# Mutating an antibody against a Lachnospiraceae DUF6673 protein

An aspartate stood out on one helix of the target, a DUF6673 domain-containing protein from Lachnospiraceae. It lay beside a hydrophobic patch on an otherwise largely acidic surface, and the starting antibody Fv hydrogen-bonded to it through heavy-chain threonines.

Target sequence: MKVKLLGVTLNMNVEELANPDIAKKYEDGIARALIEIVDAGEETVGSEGIRKQCQAVIDTFEDMFGEEDTKKVLGERTNIFRCLDAFDEYVSLYSDVVTPAINERAEKYRRARLNER

Starting antibody: VH: DVQLQESGPSLVKPSQTLSLTCSVTGDSKFAPKWSWIRKFPGNRLEYMGYVTLTGKAYYNPSLKSRISITRDTSKNQYYLDLNSVTTEDTATYYCANLSYDYWGQGTLVTVSA VL: DIVLTQSPATLSVTPGNSVSLSCRASQSVENYLHWYQQKSHESPRLLIKYASTLESGIPSRFRGRGRGTRFRLSINSVETEDFGMYFCQQSKELPYTFGGGTKLEIK

Backbone model:
Amino acid sequence: MKVKLLGVTLNMNVEELANPDIAKKYEDGIARALIEIVDAGEETVGSEGIRKQCQAVIDTFEDMFGEEDTKKVLGERTNIFRCLDAFDEYVSLYSDVVTPAINERAEKYRRARLNER
Amino acid sequence: DVQLQESGPSLVKPSQTLSLTCSVTGDSKFAPKWSWIRKFPGNRLEYMGYVTLTGKAYYNPSLKSRISITRDTSKNQYYLDLNSVTTEDTATYYCANLSYDYWGQGTLVTVSA
Amino acid sequence: DIVLTQSPATLSVTPGNSVSLSCRASQSVENYLHWYQQKSHESPRLLIKYASTLESGIPSRFRGRGRGTRFRLSINSVETEDFGMYFCQQSKELPYTFGGGTKLEIK
Repeated sequence: MKVKLLGVTLNMNVEELANPDIAKKYEDGIARALIEIVDAGEETVGSEGIRKQCQAVIDTFEDMFGEEDTKKVLGERTNIFRCLDAFDEYVSLYSDVVTPAINERAEKYRRARLNER
Repeated sequence: DVQLQESGPSLVKPSQTLSLTCSVTGDSKFAPKWSWIRKFPGNRLEYMGYVTLTGKAYYNPSLKSRISITRDTSKNQYYLDLNSVTTEDTATYYCANLSYDYWGQGTLVTVSA
Repeated sequence: DIVLTQSPATLSVTPGNSVSLSCRASQSVENYLHWYQQKSHESPRLLIKYASTLESGIPSRFRGRGRGTRFRLSINSVETEDFGMYFCQQSKELPYTFGGGTKLEIK
């Protein structure tokens, strides 16, 4: 199953987020981006605050998925609402998609062993 | 080490706005979906809605746009406003984050004339 | 909204005996079904996540099973600390919903 953000299918399998190195990159990226987004959003109203918030999301996604996939999700032109919506979905990715998938696989494996087939 | 604490009035009159604060202490990291949940007399639980780390909110349609959930990042707080309350809104209100099993201790709010 | 129906409403049990609690969903929630315990004057506590995964720190006498629309929580050899309310909760779709609860009480 591939990762999806804002309905866009990305070139990364959900199972890859169970890899410890990728999971750490995911967690570290969220932590850094969140600080930047929150700080920029609390600054005085202006285009610079919008740019900083968008850039935090862009940098995070490019580091995780690469430039091509990031453009697919966020578009060619910067859009703050699309960026923040994508980031919110990205932050929820582990709890909403990855963890259930891991638990589903673990339960299937446990049942097979108990059935001794 | 994450703790959640509800604060606000314990008695609100009908037609007024119920306003509660959830204060979060400790390292909550990037926990998503900071929620309000209420428990009515008779042990019925209702998920009211959430606010995200970027300030986007979701509201249970059952609350008919009476609800607002917002956050203040600098104070590490988030808020519930429930407008035009009636006696049917009498409940114990919890702030929570279900992804990490974080819950406040709950605060009983009575709506009465 | 997905309706979760818990049964029985009340279970009276002598400590040392085992019990099974039921939760039925009005439509499939896959494995997005969780079990909570709530004792008098306390906040809910997560016991089982995703139908069958025991939460850290929860005793192994608790076991969850099920998928789709039918779920069970079992407690082997009930202890005095286990008395209280038990709720199932689904996170398959918003609004998240809770079951009406099962009260576990001393016989």

That aspartate was target Asp88. Numbering runs sequentially along each chain and follows no antibody scheme. All structures and binding effects here were computed, and experiments would be needed to confirm them. Each design was built on and compared with the best one so far, called the reference.

## Light Y50W

This mutation was predicted to be helpful, and the design became the reference. In CDR-L2, light Tyr50 had rested against target Thr99, Pro100 and Asn103 while hydrogen-bonding to the backbone of target Ser95. Tryptophan lost that bond but kept the packing, so its broader ring probably covered the helix well enough to compensate.

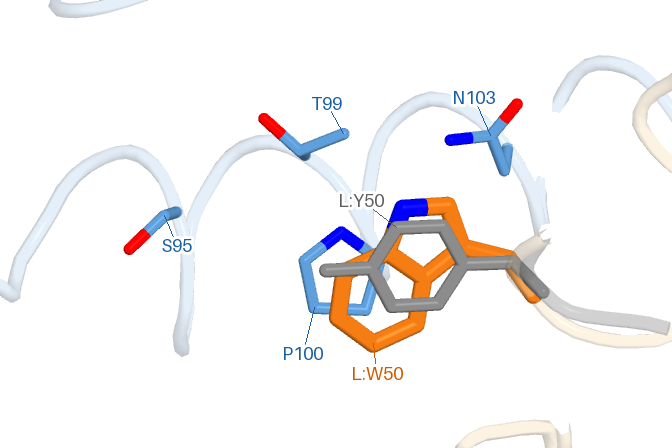
Light Y50W, with the old side chain in gray, the new one in orange, and target Ser95, Thr99, Pro100 and Asn103 in blue. In every panel, a dashed line is a polar contact in that particular model; some don't hold up in repeat predictions, and the text doesn't count them.

## Heavy L53V + light N31Q + light S52W

The combination was predicted to be harmless but no improvement, so the reference stayed. Heavy Val53 still touched target Leu34, and light Gln31 preserved the hydrogen bonds to target Glu104 and the Pro100 backbone. Light Trp52 traded serine's bond to target Glu107 for packing on Glu104 and Glu107 and a bond to the Asn103 backbone. Light Arg67 stopped packing against target Glu104, and gains and losses may have cancelled.

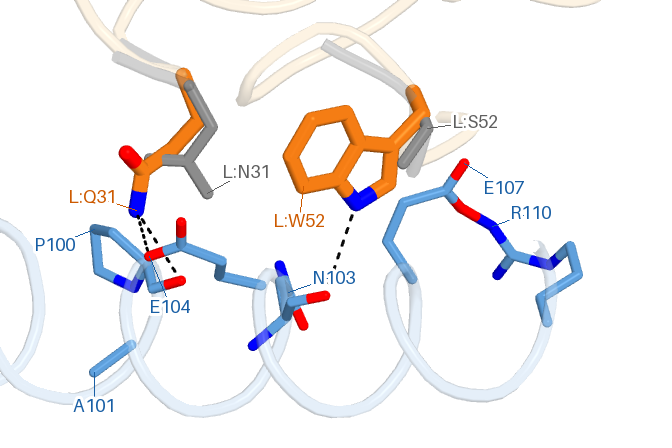
Light N31Q + S52W near target Pro100, Asn103, Glu104 and Glu107.

## Light N31R

Arginine at this CDR-L1 position was inferior by the score. It formed a salt bridge with target Glu104 but gave up the bond to the Pro100 backbone, while light Tyr32 lost its bond to the target Asp96 backbone. The charge suited the surface, but the longer side chain may have unsettled its neighbours.

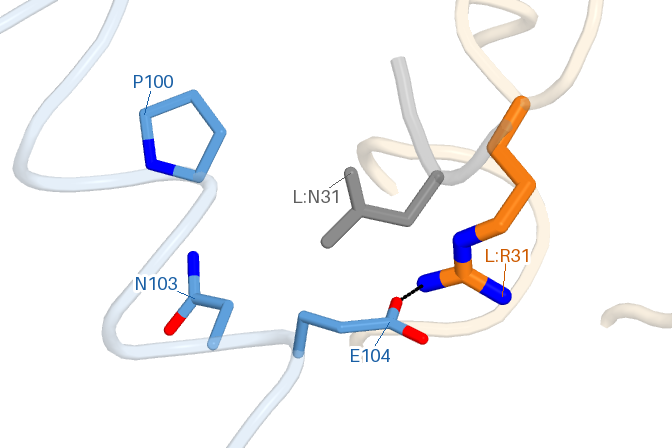
Light N31R beside target Pro100, Asn103 and Glu104.

## Heavy A31R + light N31Q

This pair was predicted to be very harmful. Heavy position 31, in CDR-H1, had no stable contact before or after, and light Gln31 kept asparagine's hydrogen bonds. Light Tyr32 lost its backbone partner and light Arg67 its packing, but these modest changes did not explain so large a drop.

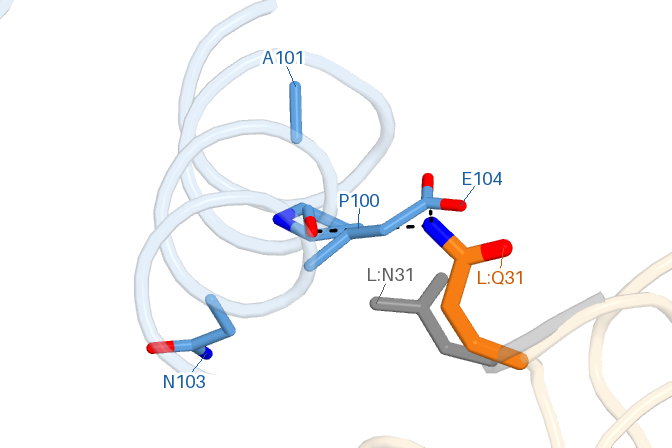
Light N31Q with target Pro100, Ala101, Asn103 and Glu104.

## Heavy L53Y + heavy S99R

By the score, this design was far inferior. Heavy Leu53 in CDR-H2 had leaned on target Leu34, and heavy Ser99 in CDR-H3 had grazed target Ser95. The variant could not be placed reliably on the target, so crowding by the larger side chains was only a guess.

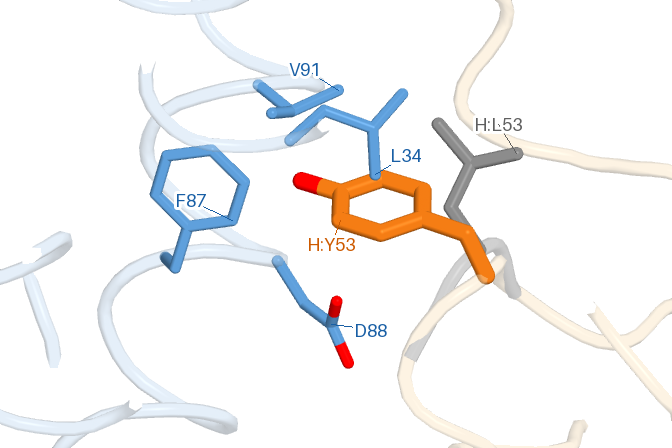
Heavy L53Y with target Leu34, Phe87, Asp88 and Val91.

## Heavy S99T + light N31V

These mutations were predicted to be harmful together. Heavy Thr99 brushed target Ser95 much as serine had. Light Val31 lay against target Glu104, but its nonpolar side chain could not replace asparagine's hydrogen bonds, which was a plausible source of the loss.

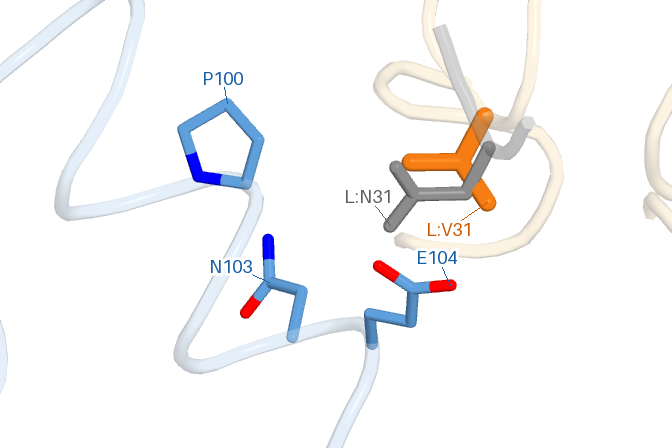
Light N31V next to target Pro100, Asn103 and Glu104.

## Heavy T52H + light N31E + light T53I

The result was far inferior by the score, with no dependable binding pose. All the replaced residues had made hydrogen bonds: heavy Thr52 to target Asp88, light Asn31 to target Pro100 and Glu104, and light Thr53 to target Asn103. Losing these, or placing a glutamate beside target Glu104, could have contributed.

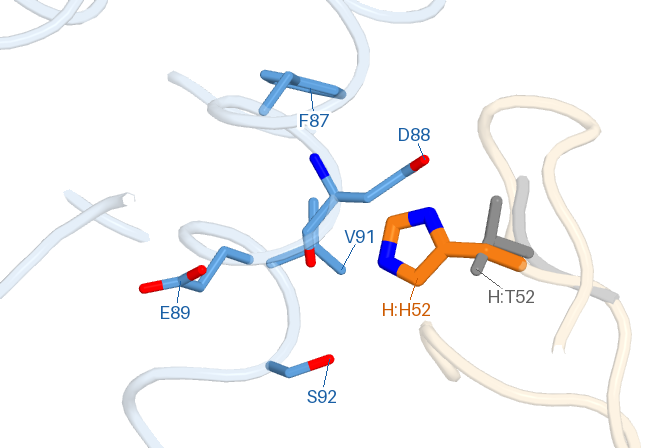
Heavy T52H laid onto the earlier design's pose, near target Phe87, Asp88, Val91 and Ser92.

## Heavy K33R + heavy L53V + light S52W

Superior by the score, this design became the reference. Heavy Arg33 maintained lysine's salt bridge with target Asp96, and heavy Val53 reached target Phe87 as well as Leu34. Light Trp52 spread over target Asn103, Glu104 and Glu107 and hydrogen-bonded to Asn103, although CDR-L1 lost its hold on target Asp96 and Pro100.

Heavy L53V + light S52W had brought no gain alongside light N31Q. The difference could therefore have come from adding heavy Arg33, keeping light Asn31, or both.

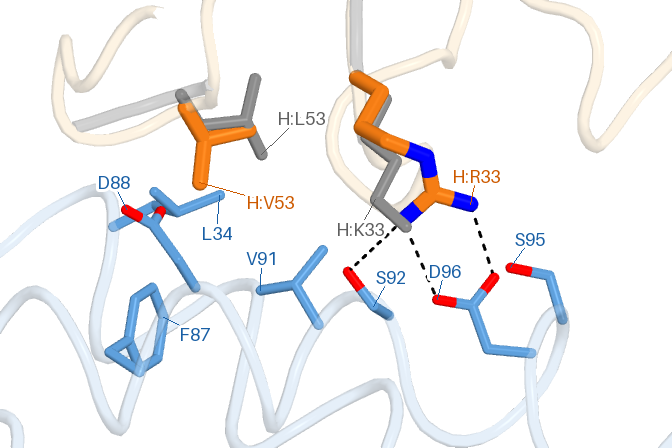
Heavy L53V + K33R among target Leu34, Phe87, Ser92 and Asp96.

## Heavy P32S + light W52S

The move to serines was predicted to be harmful. Heavy Pro32 had packed against target Ser92, whereas serine only skimmed that residue and Val91. Light Ser52 retained just a faint touch on target Glu107. Light Tyr32 recovered its earlier contacts, apparently too little to offset the packing lost in both chains.

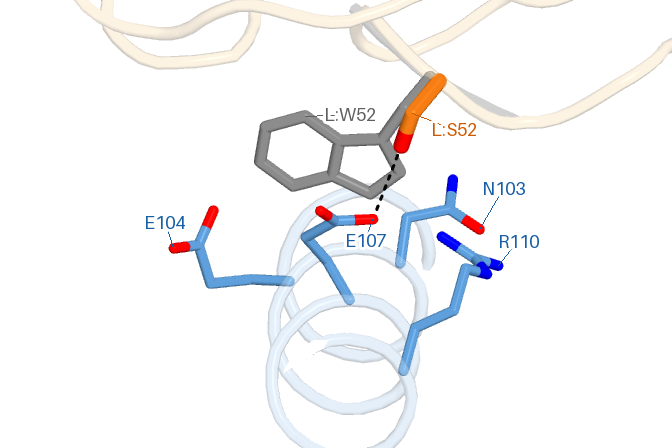
Light W52S facing target Asn103, Glu104, Glu107 and Arg110.

## Heavy K29F + heavy A31R

This CDR-H1 pair was predicted to be helpful and was carried forward as the reference. Heavy Ala31 had scarcely reached target Val91, but arginine formed a salt bridge with target Glu27. Heavy Phe29 gave up lysine's contact with target Ala31 and only grazed target Leu34. Nearby, heavy Pro32 and Val53 both settled against target Val91.

Heavy A31R had found no partner in its earlier appearance, which suggested that its value depended on the surrounding residues.

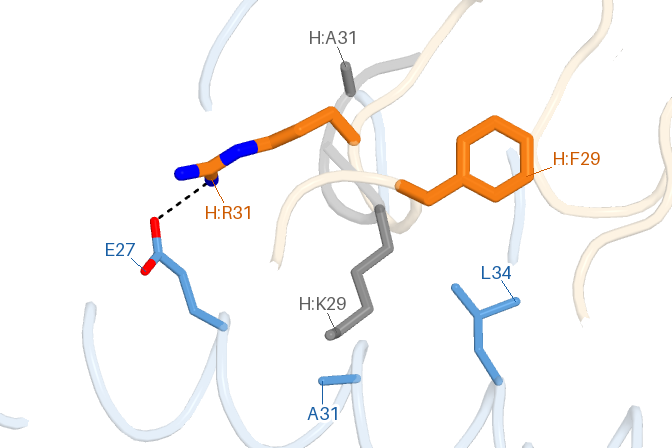
Heavy K29F + A31R with target Glu27, Ala31 and Leu34.

## Heavy F30Y + heavy R31Q + light W50N

This design came out inferior by the score. Heavy Tyr30 added target Leu34 to phenylalanine's contacts with target Ile30 and Ala31, but neutral heavy Gln31 lost the salt bridge to target Glu27. Light Asn50 hardly met the helix that tryptophan had covered. Either loss might have outweighed the added packing.

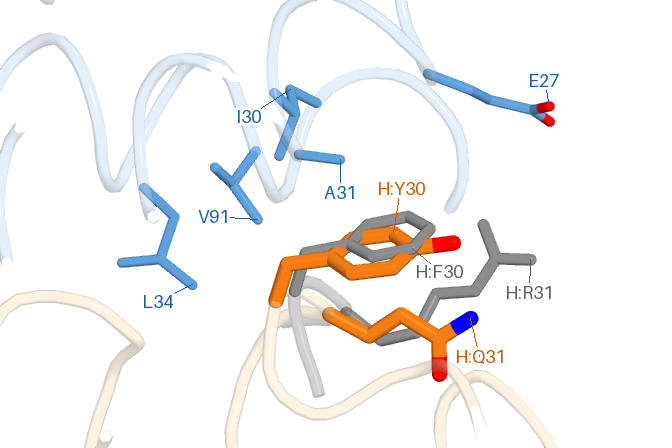
Heavy F30Y + R31Q near target Glu27, Ile30, Ala31, Leu34 and Val91.

## Heavy F30V + heavy V53M + heavy K56H

Together these were predicted to be strongly harmful. Heavy Val30 no longer reached target Ala31, and heavy Met53 lost target Phe87. Histidine, shorter than lysine and mostly uncharged, did not sustain the salt bridge from heavy position 56 to target Asp85. The bridge between heavy Arg31 and target Glu27 also disappeared, leaving several possible causes.

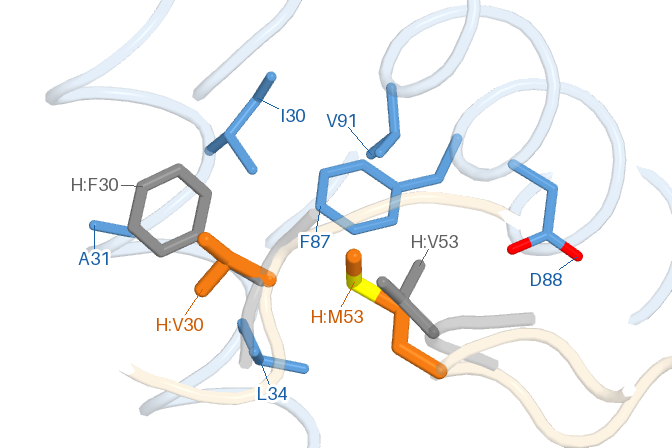
Heavy V53M + F30V beside target Ile30, Ala31, Leu34, Phe87 and Val91.

## Heavy P32M

This single mutation left the design far inferior by the score. Methionine packed against target Asp88 and Val91, where proline had met Val91 and Ser92. Around it, heavy Arg31 lost its salt bridge, heavy Arg33 its hydrogen bond to target Ser92, and heavy Val53 its contact with target Phe87. Some contacts appeared elsewhere, but proline's rigid ring had probably held CDR-H1 in a shape that positioned its neighbours.

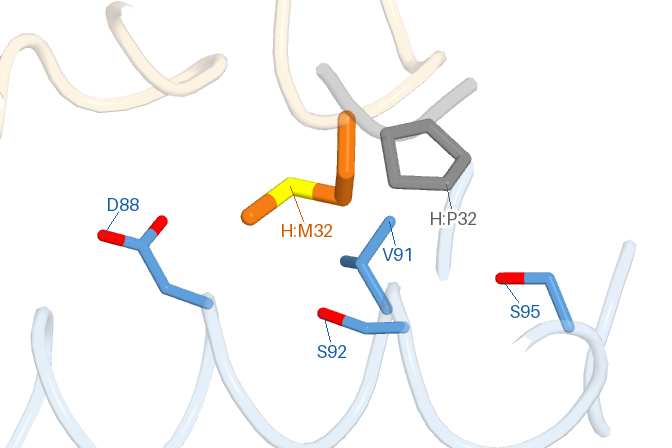
Heavy P32M with target Asp88, Val91, Ser92 and Ser95.

## Heavy F29I + heavy K56H

The pair was predicted to be markedly harmful. Heavy Ile29 lost phenylalanine's faint contact with target Leu34, and heavy His56 again gave up the bridge to target Asp85. Heavy Arg31 also parted from target Glu27. Both designs containing K56H thus lost the same charge pairs, although neither tested that mutation alone.

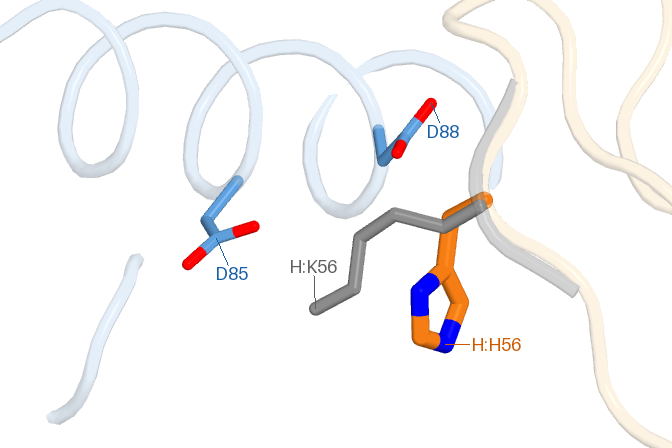
Heavy K56H near target Asp85 and Asp88.

## Heavy D101G + light N31Q

These changes were predicted to be harmless, with no gain to displace the reference. Heavy position 101 in CDR-H3 made no lasting target contact as aspartate or glycine. Light Gln31 hydrogen-bonded to target Glu104 as asparagine had, consistent with their shared amide group.

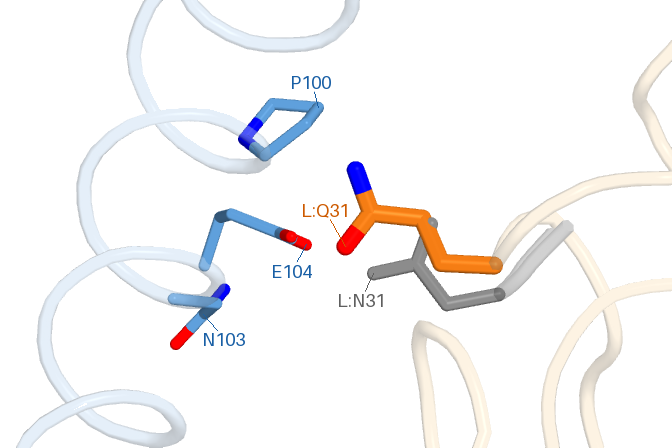
Light N31Q alongside target Pro100, Asn103 and Glu104.

## Heavy K29F + A31R + K33R + L53V with light Y50W + S52W

The best design overall was the reference established by heavy K29F + A31R. It was far superior to the start by the score, and its interface was predicted with confidence.

Final antibody: VH: DVQLQESGPSLVKPSQTLSLTCSVTGDSFFRPRWSWIRKFPGNRLEYMGYVTVTGKAYYNPSLKSRISITRDTSKNQYYLDLNSVTTEDTATYYCANLSYDYWGQGTLVTVSA VL: DIVLTQSPATLSVTPGNSVSLSCRASQSVENYLHWYQQKSHESPRLLIKWAWTLESGIPSRFRGRGRGTRFRLSINSVETEDFGMYFCQQSKELPYTFGGGTKLEIK

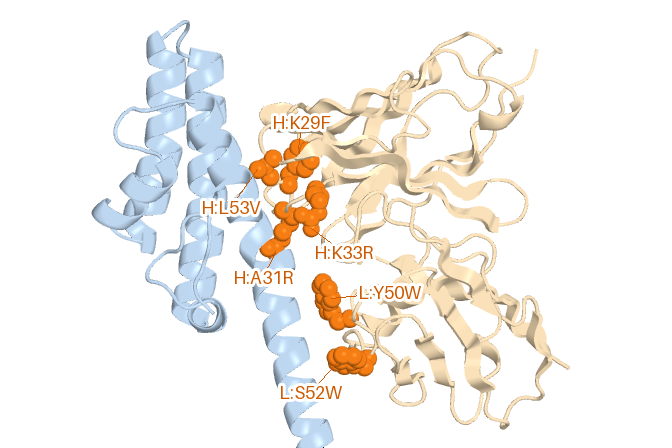
The final complex, with the target in pale blue, the antibody in pale orange, and side chains that differ from the start as orange spheres.

## What the predictions favored

The predictions favored positive side chains placed to meet the target's acids: heavy Arg31 at Glu27, heavy Arg33 at Asp96, heavy Lys56 at Asp85, and light framework Arg67 at Glu104. Target Asp88 was served by the small hydroxyl-bearing side chains of heavy Thr52 and Thr54.

The hydrophobic patch suited aromatic heavy Phe30 against target Ile30 and Ala31, and compact heavy Val53 against target Leu34, Phe87 and Val91. Light Trp50 and Trp52 covered the target helix from Thr99 to Glu107, with an amide at light position 31 beside them. Light Trp50 and heavy Pro32 had especially direct support, since single mutations tested both positions.

The predictions argued against replacing heavy Pro32 or putting arginine at light position 31. With less certainty, because the mutations came in groups, they also disfavored valine or glutamate at that light position, shrinking either tryptophan, adding bulk at heavy positions 52 and 53, and removing the charge at heavy positions 31 and 56.